The starting design is an antibody Fv that sits on two loop segments of the acyl-coenzyme A thioesterase PaaI from Pelotomaculum. All structures and outcomes here are computed, and none has been measured at the bench.

Target: MPDMEKIKEKISTDPFASMLGVRFDELGEGYVKLSMQVRDDMLNFNGSMHGGVIFSFADIAFSAASNSHGTVAVALHADITYLKAVPPGSTLIATGVEKNRTRRTGLYSINIDDADGNHIAVFQGVVYRMDQPLF

Starting design: VH: EVQLQQSGPELVKPGASVKISCKASGYTFTNYAMNWVKQSHGKNLEWIGLIYVKWDTTRYNQKFKGKATLTVDKSSRTAYMELLSLTSEDSAVYYCARVDYAKLASDVWGAGTTVTVSS VL: DIQMTQTTSSLSASLGDRVTISCRASQDVGKYLHWYQQKPDGTVNLLIFYASNLHSGVPSRFSGSGSGTDYSLTISNLEQEDIATYFCQQTKDDPYTFGGGTKLEIK

Co-folded model of the target and the binder:
Amino acid sequence: MPDMEKIKEKISTDPFASMLGVRFDELGEGYVKLSMQVRDDMLNFNGSMHGGVIFSFADIAFSAASNSHGTVAVALHADITYLKAVPPGSTLIATGVEKNRTRRTGLYSINIDDADGNHIAVFQGVVYRMDQPLF
Amino acid sequence: EVQLQQSGPELVKPGASVKISCKASGYTFTNYAMNWVKQSHGKNLEWIGLIYVKWDTTRYNQKFKGKATLTVDKSSRTAYMELLSLTSEDSAVYYCARVDYAKLASDVWGAGTTVTVSS
Amino acid sequence: DIQMTQTTSSLSASLGDRVTISCRASQDVGKYLHWYQQKPDGTVNLLIFYASNLHSGVPSRFSGSGSGTDYSLTISNLEQEDIATYFCQQTKDDPYTFGGGTKLEIK
């Protein structure tokens, strides 16, 4: 049985998450809560937060939640709907929950909100679950 | 082509306030932030704060909270800094400087506005 | 606050020389380190952003290097127009802070 502490350590040491400044606030089986500060270098050429960064933040949450069972899970499908523009200096919160899991698949819902409770984006993803331990 | 034109020198009495303007031209004003920087004695540069033109929101160096107020007028493409309750320590050259989000650096600077506080 | 230290406040060199100006941060600033040139008339120009990237229009004789807490600006083949004061700046954390400057003079 994989040690949940080792799983948390591996997932939370993601180099891309580190580059974005993502904080892993909560991690459990099929569940994650992340936070990230919107930096000035995350803005697009119009001065708004880049949609690609919002997607990346949601994807990190999706990866964390789907791999939290200690089995390698890889993305098959992801979609995002952007609901509200985000100013610099905002704190974004990603809440990821597992909606369904079978031997071979997992379905995850990620909500992106700001610190004031505004809905920023919604993300849904499907993983393929492999017969491989995470470590 | 890209220019920041600052208002002229100010000679003011202690206790008064002053409002410095910085008119932008040659670029889309709302796509950049504006820094304000104090230079004392021709040497030390201090960051006062930054205004996000698109969002009309600010970040201040804590040292300058209550001293400086940053605003923008989008229609005239002008940024403003107001300094309150002036003392001799506020005598300095003040720069506006455009922030390029891709660099997080000030890529275009105004020529500076000299503020002299004299009794 | 992150302190930026330029230990050399004044530097004298000859035309054609190679000079190096140092900047030390009190903590890791990563890539968020920039170099500015202030001419004697007060004109300020961005030279280097993100430690080592040359700003558009800046001569290639300028270069930046370093990481973590130690950074350098190098000017090769010094020219008369390089008479200026050079400042480093960090933009990793608020408040943004500048070094004390290094004044470059030509002998």

Numbering is sequential along each chain, and antibody residues are marked heavy-chain or light-chain. One target segment runs from the acidic pair D40 and D41 to S48, and the other is a nonpolar stretch, A85 to P88. Heavy-chain W55 bridges them, hydrogen bonding to the G47 backbone and lying against S48 and A85 to P88. Heavy-chain R59 forms a salt bridge with target D40, heavy-chain Y52 hydrogen bonds to that same aspartate, and light-chain Y32 hydrogen bonds to target D41. Heavy-chain Y101 rests on target D40, L43 and G47.

The first variant combines heavy-chain N31T, Y52V and L104R, and the predicted effect is much weaker binding. In the parent, N31 hydrogen bonds to the target F45 backbone, Y52 reaches both target D40 and P88, and L104 covers the acidic pair. Arginine might look suited to those acids, but the variant has no reliable bound structure, and the three effects cannot be separated.

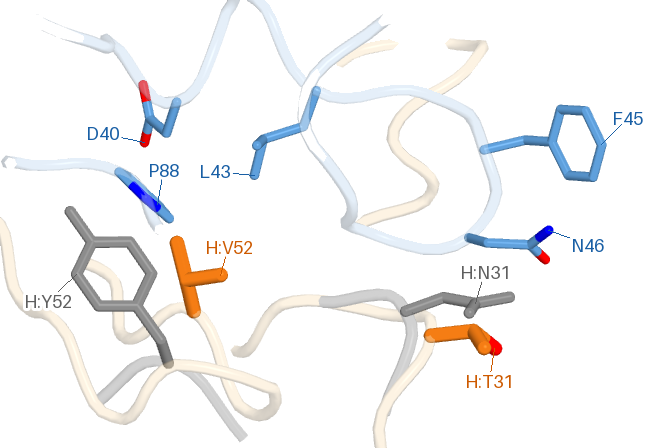
Heavy-chain Y52V and N31T near target D40, F45, N46 and P88, with old side chains gray, new ones orange and target residues blue. Each close-up shows one of several predicted models, with close polar atoms joined by dashes; some don't hold up in repeat predictions, and the text doesn't count them.

Heavy-chain Y52F and Y101H with light-chain Y32G seem, in the prediction, to hurt binding badly. The hydroxyls that bond to target D40 and D41 both go, and the ring against L43 and G47 becomes smaller and more polar. These losses may add up, though the modelled complex is too uncertain to show it.

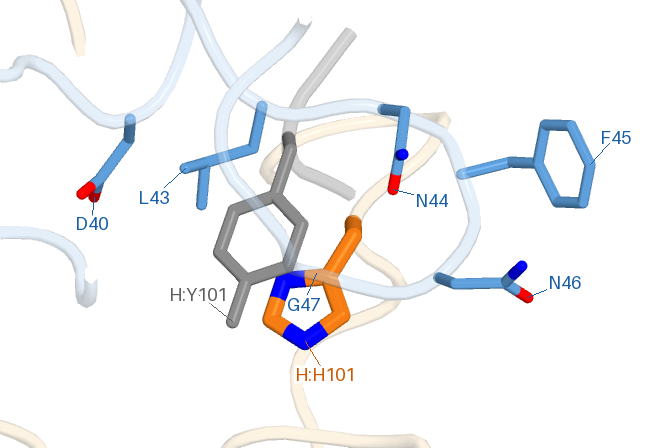
Heavy-chain Y101H beside target D40 and L43 to G47.

Given heavy-chain Y52R and Y101W plus light-chain Y50M, the variant is expected to fall far short of the parent. Light-chain Y50 only grazes target D41, so the heavy-chain mutations are the more obvious suspects: one takes a ring away from target P88, and the other adds bulk near L43 and G47. No dependable structure emerges to test either idea.

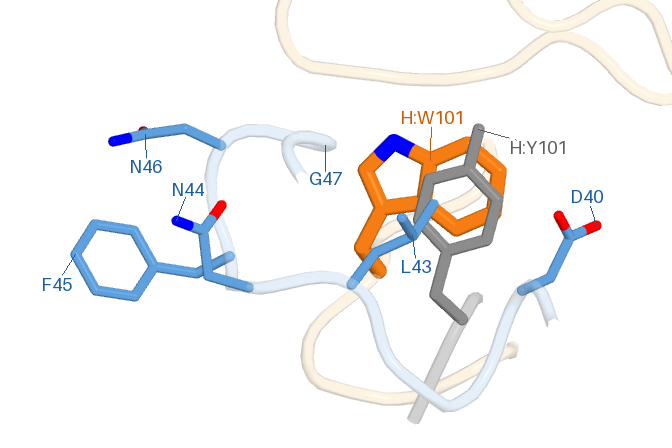
Heavy-chain Y101W beside target D40 and L43 to G47.

With heavy-chain Y52F and A102M, predicted affinity is severely compromised. The first removes a hydrogen bond to target D40, and the second lengthens a side chain that has no lasting target contact. The antibody is no longer placed with confidence, so contacts cannot explain the size of the drop. The starting design remains the parent.

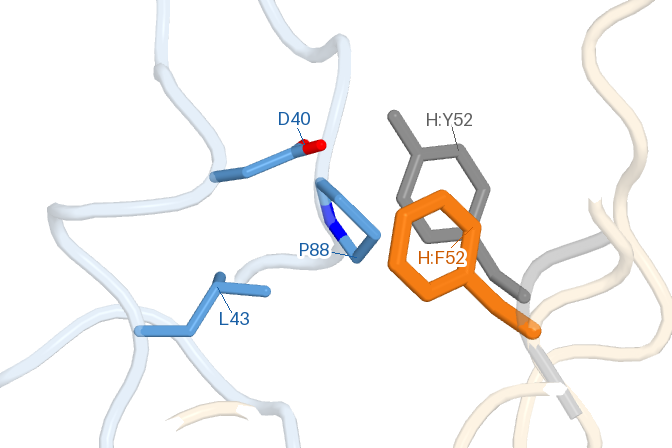
Heavy-chain Y52F among target D40, L43 and P88.

Due to heavy-chain T57L and A102M with light-chain K31N, the modelled interaction is reinforced. Two idle heavy-chain positions now make contact, L57 with target P87 and M102 with target N44 and F45. Light-chain N31 gives up the lysine's marginal contact with target D41. Nearby, heavy-chain Y101 gains packing against target N46, as does light-chain Y32 against D41. Extra nonpolar contact is a plausible cause, although no mutation is isolated. All three carry forward in the new parent.

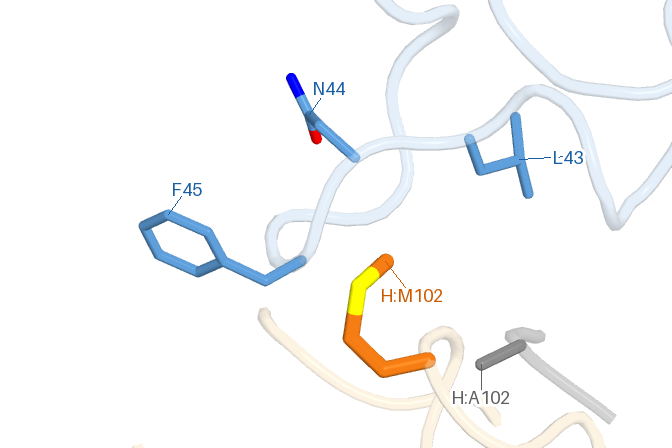
Heavy-chain A102M next to target L43, N44 and F45.

When introduced into this parent, heavy-chain L57Q impairs predicted binding. Leucine lies against target P87, whereas glutamine only brushes P87 and P88. Proline offers a hydrocarbon ring and no backbone NH, so a polar amide probably has little to gain here. Leucine stays.

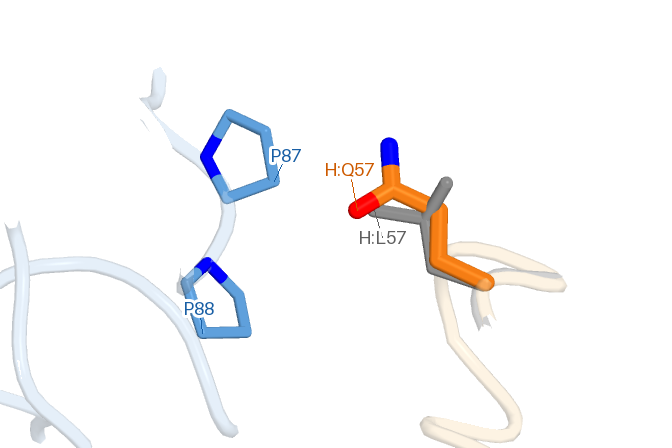
Heavy-chain L57Q next to target P87 and P88.

For heavy-chain L104M with light-chain Y96K, the predicted effect is stronger binding. Methionine covers target D40 and D41 as leucine does. Light-chain Y96 hydrogen bonds to target D40, while the lysine hardly reaches it, and heavy-chain L57 slips off target P87. These contacts do not explain the gain, though a positive charge near two aspartates may help. This variant becomes the parent.

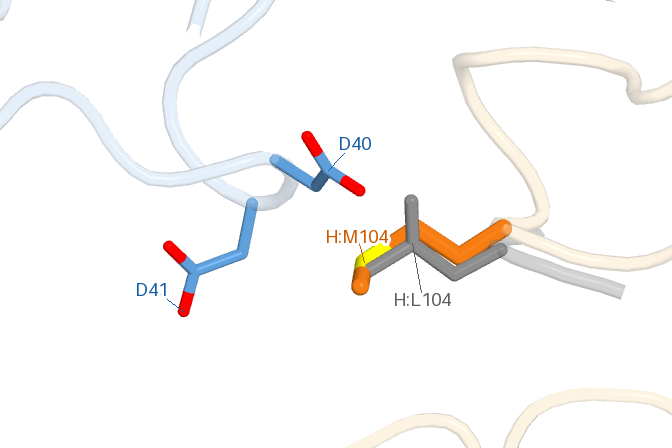
Heavy-chain L104M beside target D40 and D41.

Heavy-chain W55F with Y101S appears to hurt computed binding greatly, leaving no trustworthy placement. Phenylalanine lacks the indole NH that can bond to the target G47 backbone, and it offers less surface to S48 and A85 to P87. Serine is too short to replace a ring spread over target L43, N46 and G47. Either loss could be responsible.

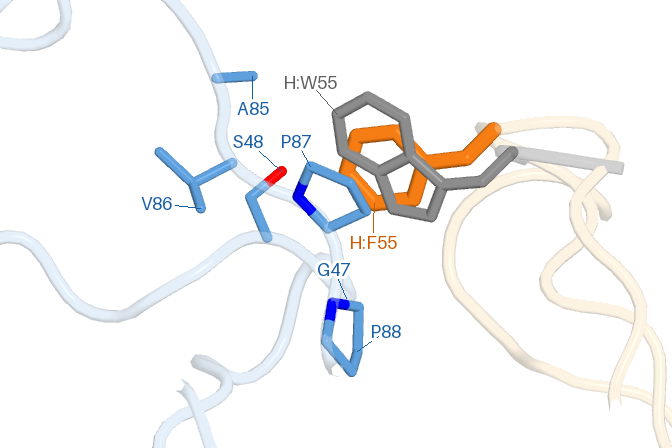
Heavy-chain W55F with target G47, S48 and A85 to P88.

Given heavy-chain Y52G alone, the variant is expected to bind far less well than the parent. Glycine removes the whole side chain, including the hydrogen bond to target D40 and the packing against D40 and P88. No convincing complex remains, which suggests that something in this side chain anchors the interface.

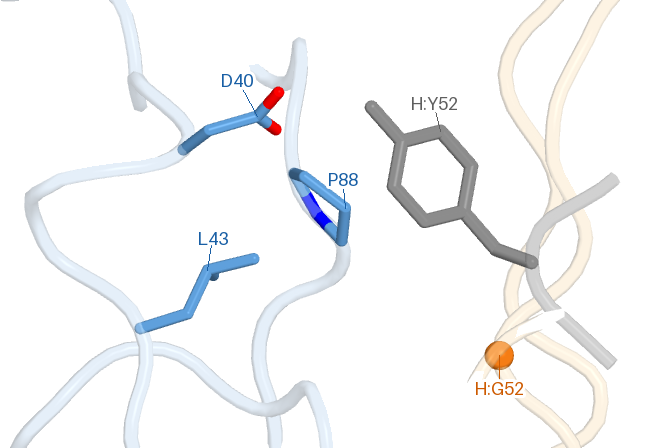
Heavy-chain Y52G among target D40, L43 and P88.

For heavy-chain Y52F alone, predicted affinity is improved. The ring stays against target P88 but lets go of D40, which now forms a salt bridge with light-chain K96. That pairing may outweigh two apparent costs: light-chain D94 comes close to the like-charged D40, and heavy-chain K54 loses its hydrogen bond to target S48. Set beside glycine, this points to the ring as the important part. The earlier variants containing Y52F carry other mutations and lack light-chain K96, so context may account for their different fate. F52 joins the parent.

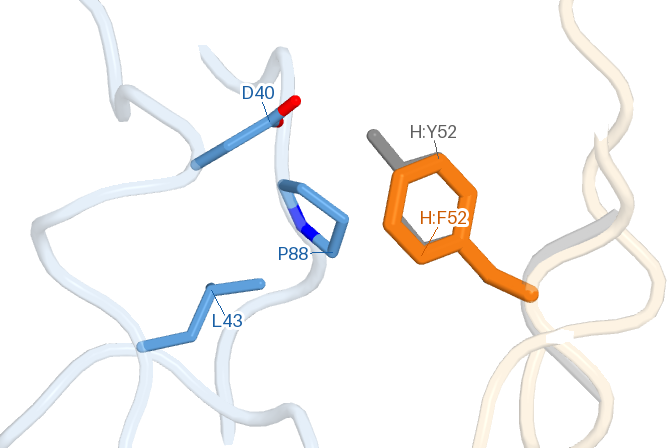
Heavy-chain Y52F with target D40, L43 and P88.

With heavy-chain L57I and Y101L, the modelled interaction is undermined. Isoleucine restores packing against target P87, but leucine at 101 only skims G47, where tyrosine covers L43, N46 and G47. Heavy-chain N31 also loses a hydrogen bond to target N46, while heavy-chain K54 gains one to that residue's backbone and heavy-chain W55 gains contact with target P88. Losing the broad tyrosine ring probably outweighs the gains, and the parent is kept.

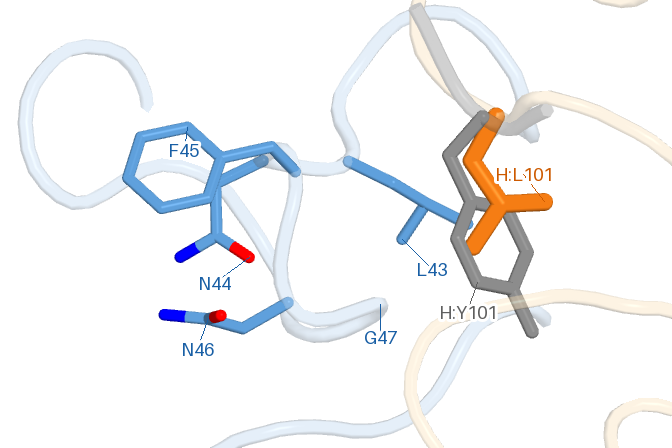
Heavy-chain Y101L beside target L43 to G47.

When introduced on its own, heavy-chain F52V sharply impairs predicted binding, and the antibody finds no settled position. A short, branched side chain presumably cannot fill the space that the ring occupies against target P88. Being nonpolar does not seem sufficient here.

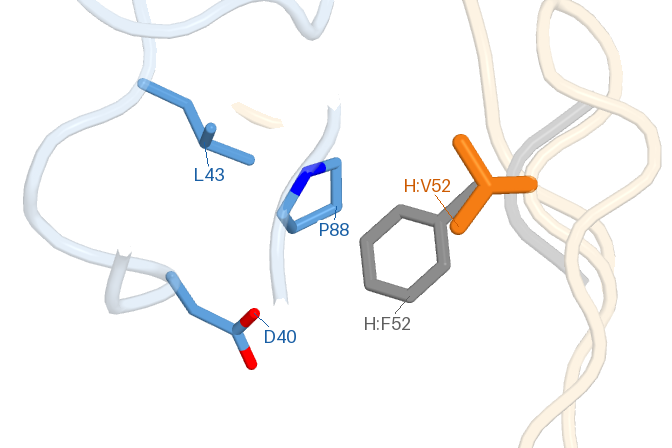
Heavy-chain F52V among target D40, L43 and P88.

When heavy-chain F52L and L57V come together with light-chain Y32F, the expected effect is far weaker binding. The variant gives up the ring against target P88, shortens a residue that only just reaches that proline, and removes a hydrogen bond to target D41. Without a reliable structure, the blame cannot be divided, though the result fits a need for an aromatic residue at heavy-chain 52.

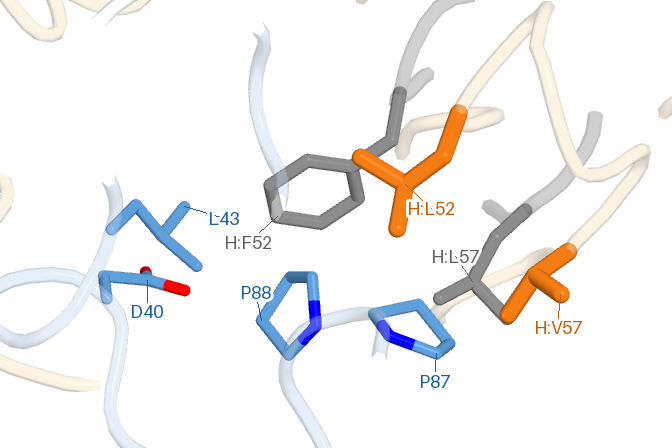
Heavy-chain F52L and L57V near target D40, L43, P87 and P88.

Heavy-chain F52I and M104I with light-chain Y32G seem to hurt modelled binding heavily. The ring at target P88 again goes, a stiffer branched residue replaces the methionine over D40 and D41, and glycine removes the tyrosine's bond and packing at D41. The resulting complex is too uncertain to say which matters most.

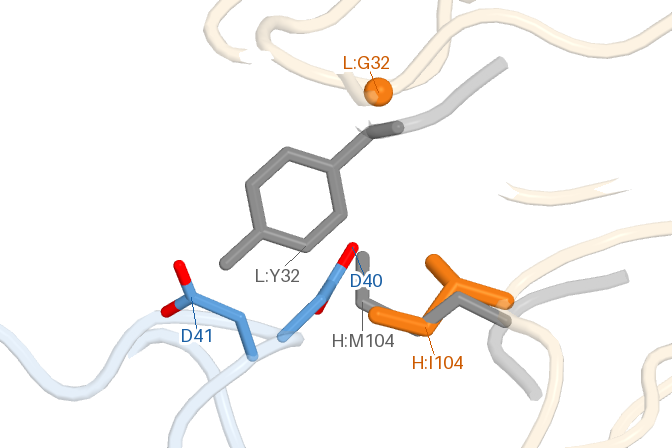
Heavy-chain M104I and light-chain Y32G beside target D40 and D41.

The best design overall carries heavy-chain Y52F, T57L, A102M and L104M with light-chain K31N and Y96K. It is predicted to bind far better than the start, with moderate confidence in its interface.

Final design: VH: EVQLQQSGPELVKPGASVKISCKASGYTFTNYAMNWVKQSHGKNLEWIGLIFVKWDLTRYNQKFKGKATLTVDKSSRTAYMELLSLTSEDSAVYYCARVDYMKMASDVWGAGTTVTVSS VL: DIQMTQTTSSLSASLGDRVTISCRASQDVGNYLHWYQQKPDGTVNLLIFYASNLHSGVPSRFSGSGSGTDYSLTISNLEQEDIATYFCQQTKDDPKTFGGGTKLEIK

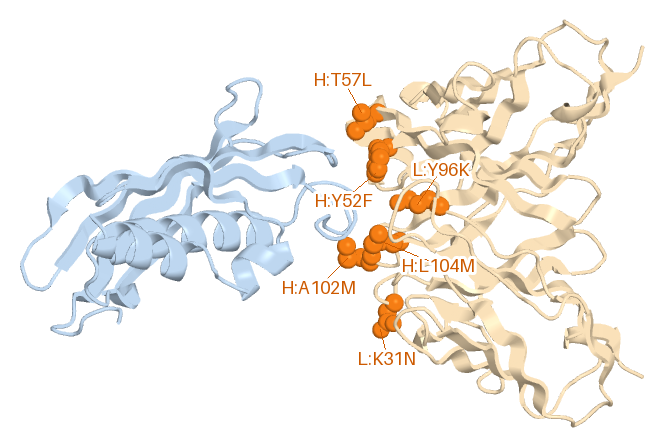
The whole final complex, with the target pale blue, the binder pale orange and side chains that differ from the start as orange spheres.

Against this target, the predictions favor an aromatic core on the heavy chain: phenylalanine at 52 against target P88, tryptophan at 55 between G47 and A85 to P87, and tyrosine at 101 over L43, N46 and G47. The evidence is firmest at 52, since the other two change only alongside further mutations. Around that core, leucine is preferred to glutamine at heavy-chain 57. Methionines at heavy-chain 102, on target N44 and F45, and 104, on the acidic pair, both belong to favorable combinations.

The favored design also gives the target's acids complementary partners, with heavy-chain R59 and light-chain K96 pairing with D40 and light-chain Y32 bonding to D41. The predictions argue against glycine or aliphatic residues at heavy-chain 52, against shrinking the other core rings, and against stripping several contacts from the acidic pair at once.